# Side-chain swaps in an antibody against HicA

An arginine on a helix of the toxin HicA from Dehalococcoides lies where the two chains of this designed antibody Fv meet, within reach of both.

Target sequence: MSIEKLINQIKANPNKVTEADCDKLLIASGYELRRSAGSHKVYHKANSMPITIISPKSSKYVRPEYVERMTKMLKLGE

Starting design: VH: QVKLVESGGGVVQPGRSLRLSCEASGFTFSDYLMHWVRQAPGKGLEWVAVIDDDGRYTYYADSVKGRFTISRDNSKNTVFMQMDSLRAEDTAVYYCHRSPPDDPMIFDYWGQGTLVTVSS VL: DIQMTQSPSTLSASVGDRVTITCRASQSISSFLAWYQQKAGKAPKLLIYKASTLQSGVPSRFSGSGSETDFTLTISSLQPDDVATYYCQQYFDGPPTFGQGTKVEIK

Here is the predicted structure of the unmutated complex.
Amino acid sequence: MSIEKLINQIKANPNKVTEADCDKLLIASGYELRRSAGSHKVYHKANSMPITIISPKSSKYVRPEYVERMTKMLKLGE
Amino acid sequence: QVKLVESGGGVVQPGRSLRLSCEASGFTFSDYLMHWVRQAPGKGLEWVAVIDDDGRYTYYADSVKGRFTISRDNSKNTVFMQMDSLRAEDTAVYYCHRSPPDDPMIFDYWGQGTLVTVSS
Amino acid sequence: DIQMTQSPSTLSASVGDRVTITCRASQSISSFLAWYQQKAGKAPKLLIYKASTLQSGVPSRFSGSGSETDFTLTISSLQPDDVATYYCQQYFDGPPTFGQGTKVEIK
């Protein structure tokens, strides 16, 4: 799946976004995964604020507010 | 007990430099992002800079970018801020703080602060 | 950058009063808002994060509510120990930004 198609899929349904979707997008955007503990993953990039994604243990989907923050920080809705 | 102790503040003339230090204890320092936040006398809070856990990634407020440099030495449990080309508007109490591991933009523990005064 | 606006700037109330402080964001920040208490001559202390989650060790008379752009910190029964300046802070996007503060005093 191209990054453009992944972006469109994420924007269309932020309630059905997996950690793998976020990881692929963040890595393509130049972020590096620096921290993974339990339900939390923290990504870093030079000259940028770090980005956190969180998914509950009982769900394959990232909590939608963290998807919203990620897409805003990556400027994908502009 | 988490403890953060800032030092290196003082009175300097505009255009001069200062180096701030913040010594940490009571937690695994190398696991935490560290920040500087400042508060001008009688004013509110302004975030200044962040450095990641191993010092590889940094980010600065626009007001200080190019003049201030955040760094850390994990062997000494210390975060630093080199402040060059100081201006009167940099006069503030400077706090170091750590972020919790699960959200790097919340400030759960703060030091006591160190005062920097820039005046002619 | 996201601007945070607090009201009121200063609030005087009696011991036992219910106190309400508001914070408005210039754009939606979802629920990524924190509240801090700063007593005179001291560093700030985290009270509430994620708009409504009470930090460990904070008295239960403090509560937070709101989402998107409009947020409220409430002290259900003001105590002398609550005399302080209160700051909201967004951590949704860009550099973290703070409200200008609300000073709470006792009459």

All structures and binding outcomes here are computed, not measured. HC and LC mark the antibody's heavy and light chains, each numbered sequentially rather than by an antibody scheme. Residues without either label belong to the target.

That arginine is R69. Its helical face, which also bears E65, Y66, E68, K72 and M73, is covered mostly by the light chain. HC CDR-H2 lies against the target's strands, with HC D52, HC D53 and HC D54 gathered around R34, and extends to the loop from K45 to P50. Each mutant is built on and compared with the reference, meaning the best design so far.

## LC F32Y

LC F32Y is predicted to destabilize the complex. The CDR-L1 phenylalanine rests against E65, Y66 and R69, whereas tyrosine keeps only R69. LC Q27 also loses its hydrogen bond to K72, and LC F92 leaves E68. The added hydroxyl may keep the ring from settling against the helix.

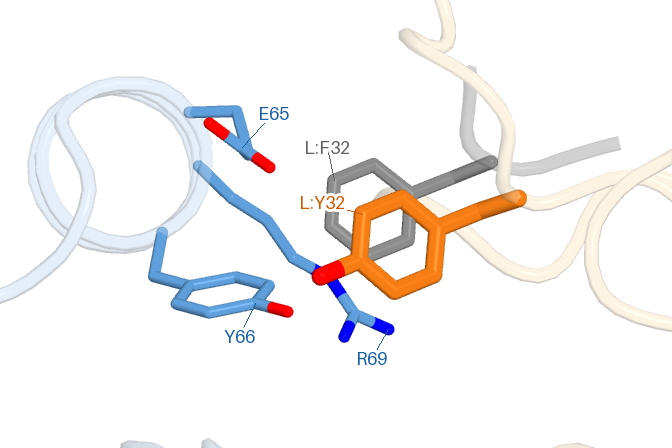
LC F32Y beside E65, Y66 and R69, with the old side chain in gray, the new one in orange and target residues in blue. Each close-up shows one of several predicted models, with close polar atoms joined by dashes; only those that persist from model to model count as bonds in the text.

## LC S30L

With LC S30L, predicted affinity holds steady. In CDR-L1, serine only grazes E65 and E68, while leucine leans on both. An unfavorable approach between LC E68 and the target's E68 disappears, but so does the contact of LC F92 with that target residue. A hydrophobic group probably gains little between glutamates. The starting design remains the reference.

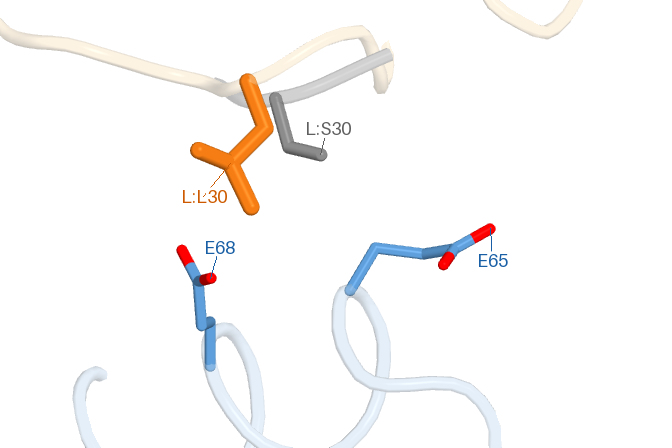
LC S30L with target residues E65 and E68.

## HC Y57F

HC Y57F has a neutral predicted effect and is not kept. This CDR-H2 tyrosine donates a hydrogen bond to E32 and lies across R34, H44, K45 and A46. Phenylalanine gives up the bond but touches all these residues, suggesting that the hydroxyl is dispensable.

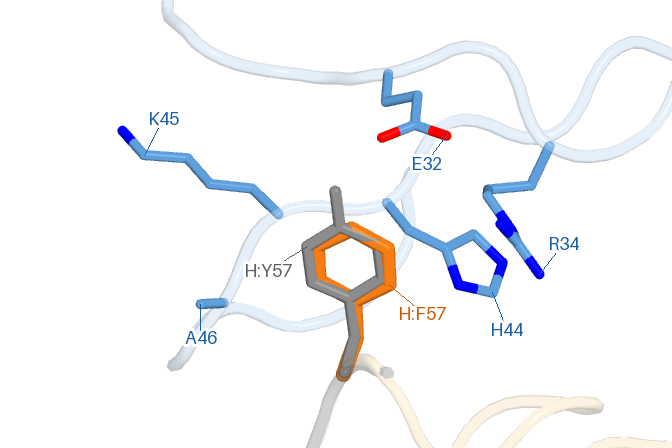
HC Y57F among E32, R34, H44, K45 and A46.

## HC R56K + LC Y91L

The double mutant HC R56K + LC Y91L outperforms the reference in silico. In CDR-H2, lysine does what arginine did, forming a salt bridge with E32 while sitting close to the like-charged R34. In CDR-L3, leucine loses the backbone hydrogen bond that tyrosine made to R69.

HC P104 gains contact with V42, but the salt bridges from HC D103 to R69 and from LC K50 to E65 vanish. These contacts do not readily explain the gain, and neither swap can be credited alone. Both enter the reference.

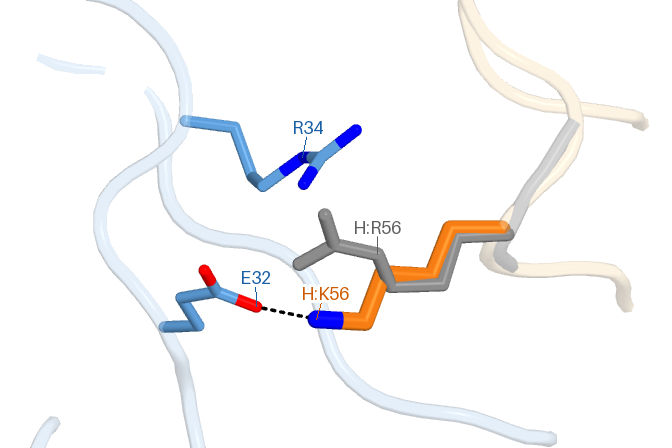
HC R56K next to E32 and R34.

## HC P104I

Predicted affinity is about the same after HC P104I. Proline in CDR-H3 touches V42 and P50, and isoleucine retains only P50. HC M105 also parts from M49, and LC D93 from M73. The position seems to accept either nonpolar residue despite these losses, and proline stays.

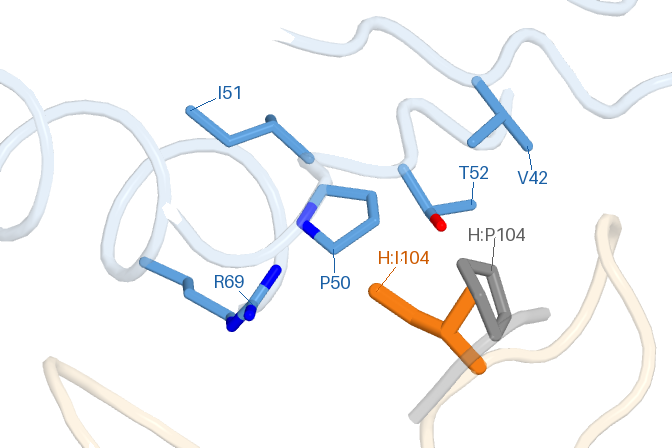
HC P104I with V42, P50, I51, T52 and R69.

## LC F92L

LC F92L underperforms in silico. The CDR-L3 phenylalanine spans E68, R69 and K72. Leucine keeps the latter two and adds a backbone hydrogen bond to R69, while LC S30 bonds to E68. The new bonds apparently cannot replace a flat ring, which suits the long aliphatic stems of these charged side chains.

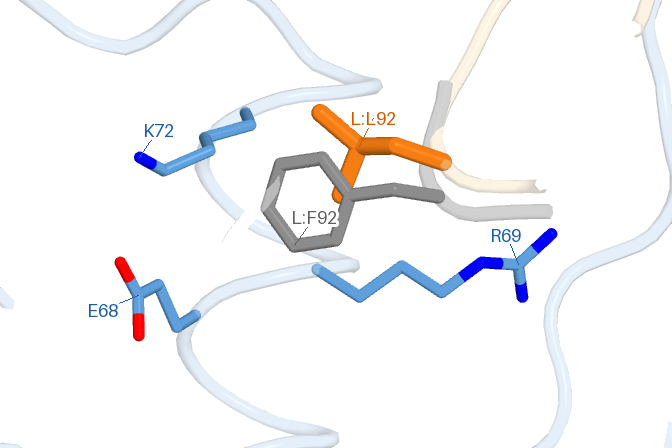
LC F92L facing E68, R69 and K72.

## HC M105L

HC M105L is predicted to stabilize the complex. The CDR-H3 methionine touches M49 and R69. Leucine keeps R69, and HC H35 takes up contact with M49. Meanwhile HC Y57 leaves R34, HC D102 loosens from H40, and LC K50 loses a hydrogen bond to Y66.

The gain is therefore not a matter of more contact. A shorter, less flexible side chain may fit this space at lower cost. This mutant becomes the reference.

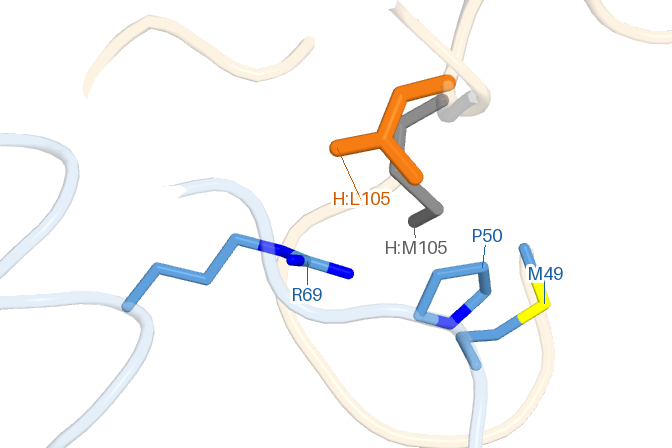
HC M105L near M49, P50 and R69.

## HC D103E + LC K50I

Predicted affinity falls sharply with HC D103E + LC K50I. In CDR-H3, aspartate only brushes H40, whereas the longer glutamate reaches R69 and forms a salt bridge. In CDR-L2, isoleucine has as little contact with Y66 as lysine had.

Elsewhere, HC L33 loses P50, HC W47 replaces HC H35 against M49, and HC Y57 shifts from E32 toward R34. Either swap could be responsible, so both are dropped. A new salt bridge does not guarantee a better interface.

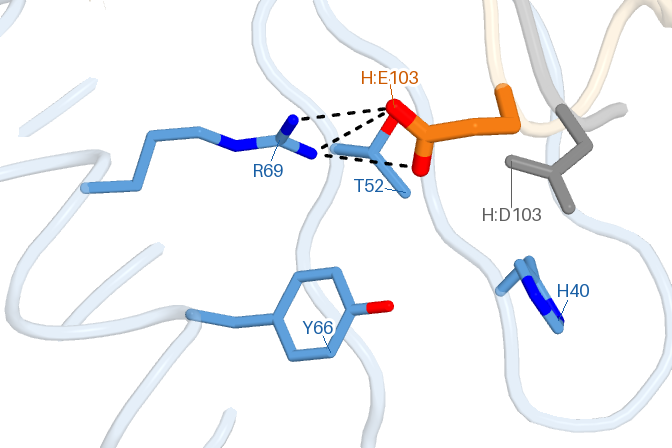
HC D103E with H40, T52, Y66 and R69.

## LC D93Y

LC D93Y leaves predicted affinity essentially unchanged. The CDR-L3 aspartate touches K72 and pairs with K75, while tyrosine covers K72 and M73. Trading a charge pair for nonpolar contact seems to come out even, and the reference keeps aspartate.

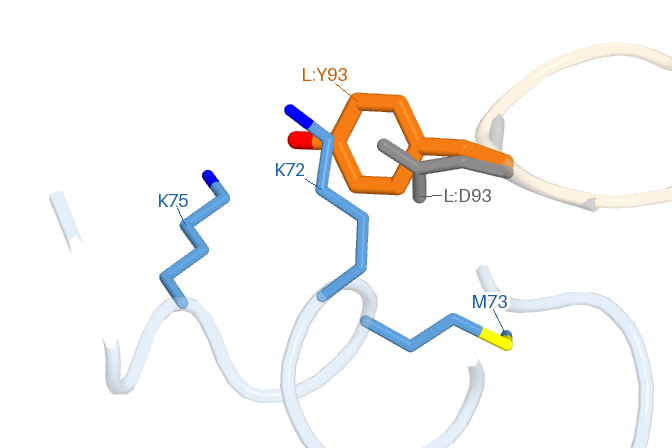
LC D93Y beside K72, M73 and K75.

## HC L105F

For HC L105F, the predicted effect is strongly negative. Phenylalanine keeps leucine's contact with R69 and reaches M49, as methionine once did. However, HC H35 yields M49 to HC W47, HC L33 loses P50, and HC Y57 shifts from E32 toward R34.

Leucine now leads both methionine and phenylalanine at this CDR-H3 position. The space probably suits a compact aliphatic group, with a rigid ring crowding its neighbors.

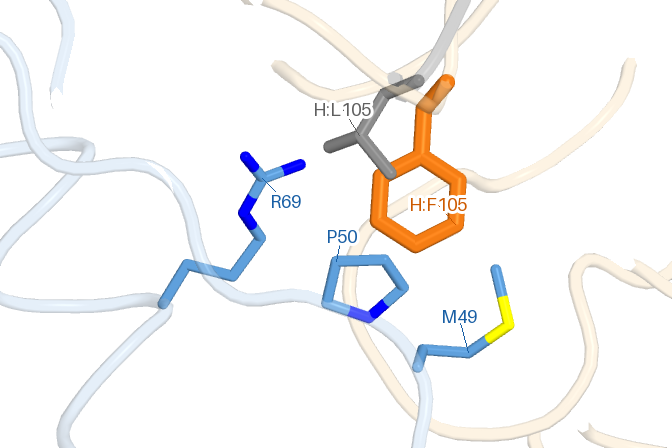
HC L105F near M49, P50 and R69.

## HC Y57N + HC D102E

HC Y57N + HC D102E is predicted to destabilize the complex severely. In CDR-H2, asparagine stays against K45 and A46 and bonds to the A46 backbone, but abandons E32 and H44. In CDR-H3, glutamate settles on H40, which aspartate only skimmed.

HC K56 loses its salt bridge to E32 and HC L105 leaves R69, although LC K50 pairs with E65 again. Since phenylalanine was tolerated at HC 57, losing the ring is a plausible cause, but the glutamate may share the blame. Neither swap is kept.

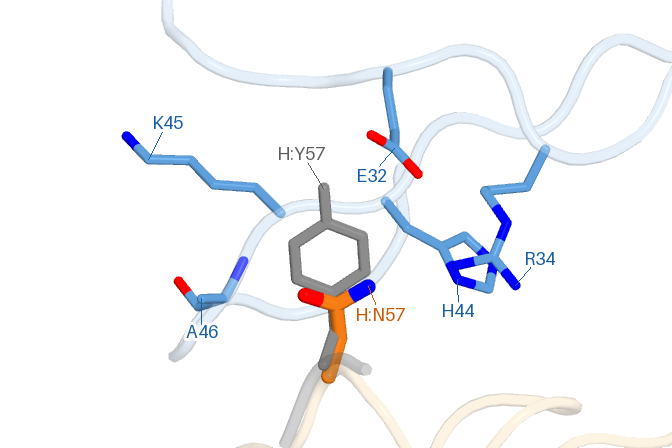
HC Y57N among E32, R34, H44, K45 and A46.

## LC G94N

Predicted affinity rises with LC G94N. Glycine in CDR-L3 has no side chain and scarcely reaches M49. Asparagine rests against S48 and hydrogen-bonds both to it and to the M49 backbone, with no contacts lost elsewhere. Its amide likely satisfies polar groups that the target loop leaves available. The swap joins the reference.

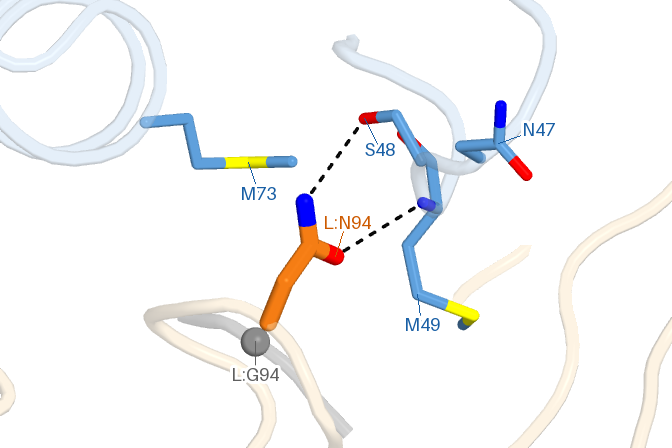
LC G94N with N47, S48, M49 and M73.

## LC L91W

The predicted effect of LC L91W is negative. In the current reference, this CDR-L3 leucine makes a backbone hydrogen bond to R69, and tryptophan preserves it. HC F107 loses M49, while HC V50 gains it and LC K50 pairs with E65.

The bulky indole may act indirectly, by disturbing how the two antibody chains fit together. That would be consistent with the earlier gain when leucine replaced tyrosine, though that swap had a partner.

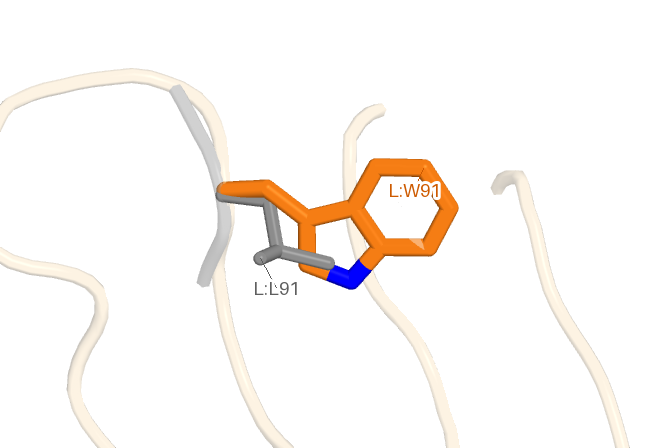
LC L91W, with no target residue close enough to be drawn.

## HC Y57H

HC Y57H performs on a par with the reference in silico and is not adopted. Histidine lacks tyrosine's hydrogen bond to E32 but still covers E32, H44, K45 and A46. HC D52 loses its salt bridge to R34 without evident cost. As with phenylalanine, a flat ring appears to be enough at this CDR-H2 position.

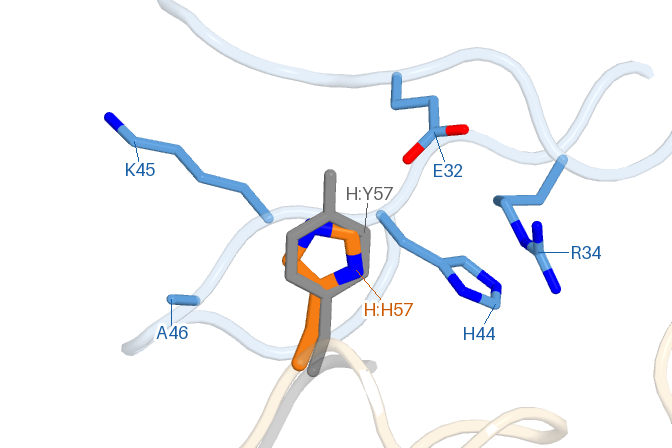
HC Y57H among E32, R34, H44, K45 and A46.

## HC P101Y

HC P101Y is predicted neither to stabilize nor to destabilize the complex. The CDR-H3 proline touches R35, and tyrosine extends to A37 as well. HC D53 switches its salt bridge from R34 to R35 and HC S30 gains a backbone bond to R35, but HC D52 loses its hydrogen bond to H44. Gains and losses seem to cancel, so proline remains.

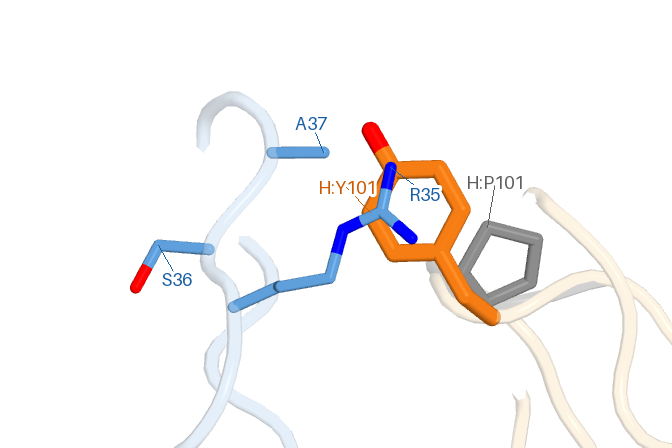
HC P101Y alongside R35, S36 and A37.

## LC S30G

With LC S30G, the predicted effect is negligible and the reference stands. The CDR-L1 serine grazes E65 and E68, glycine only E65, and HC D103 gains a hydrogen bond to H40. Since leucine was also neutral, this side chain probably contributes little.

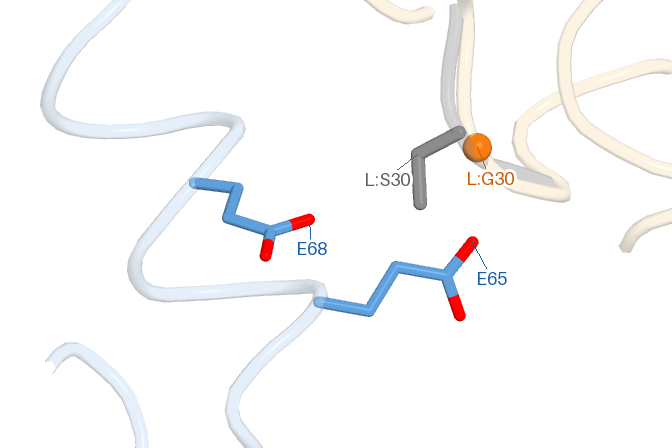
LC S30G with E65 and E68.

## The final design

The best design carries HC R56K + HC M105L + LC Y91L + LC G94N. It far outperforms the starting design in silico, and its interface is modelled with confidence.

Final design: VH: QVKLVESGGGVVQPGRSLRLSCEASGFTFSDYLMHWVRQAPGKGLEWVAVIDDDGKYTYYADSVKGRFTISRDNSKNTVFMQMDSLRAEDTAVYYCHRSPPDDPLIFDYWGQGTLVTVSS VL: DIQMTQSPSTLSASVGDRVTITCRASQSISSFLAWYQQKAGKAPKLLIYKASTLQSGVPSRFSGSGSETDFTLTISSLQPDDVATYYCQQLFDNPPTFGQGTKVEIK

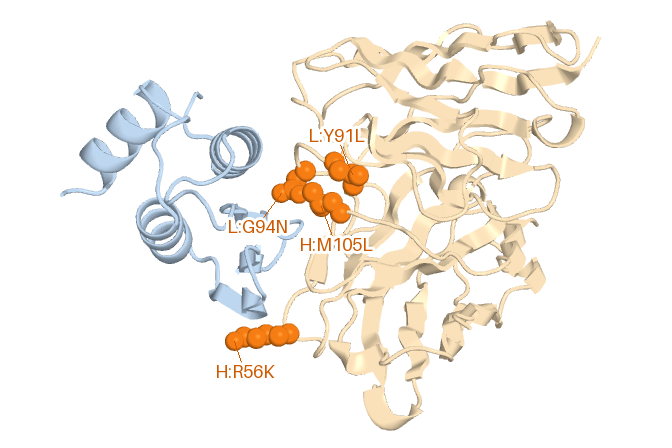
The final complex, with the target in pale blue, the binder in pale orange and side chains that differ from the start as orange spheres.

## What this target wants from a binder

On the helix around R69, the predictions favor phenylalanine at LC 32 and LC 92, with leucine at HC 105 and LC 91. At the S48 and M49 loop, they favor asparagine at LC 94 as a hydrogen-bonding partner, while HC H35, HC Y59, HC F107 and LC P96 surround M49.

On the strands, they favor a ring at HC 57, whether tyrosine, phenylalanine or histidine, and a positive residue at HC 56 pairs with E32. The aspartates at HC 52 to 54 engage R34 in the final model, though none was swapped to test its worth. LC 30, LC 93, HC 101 and HC 104 tolerate the substitutions tried, with no predicted gain.

The predictions argue against bulky rings at HC 105 and LC 91, a hydroxyl on the ring at LC 32, and leucine at LC 92. They also disfavor HC D103E + LC K50I and HC Y57N + HC D102E, each as a pair. Overall, side chains that fit the available space appear to count for more than additional salt bridges.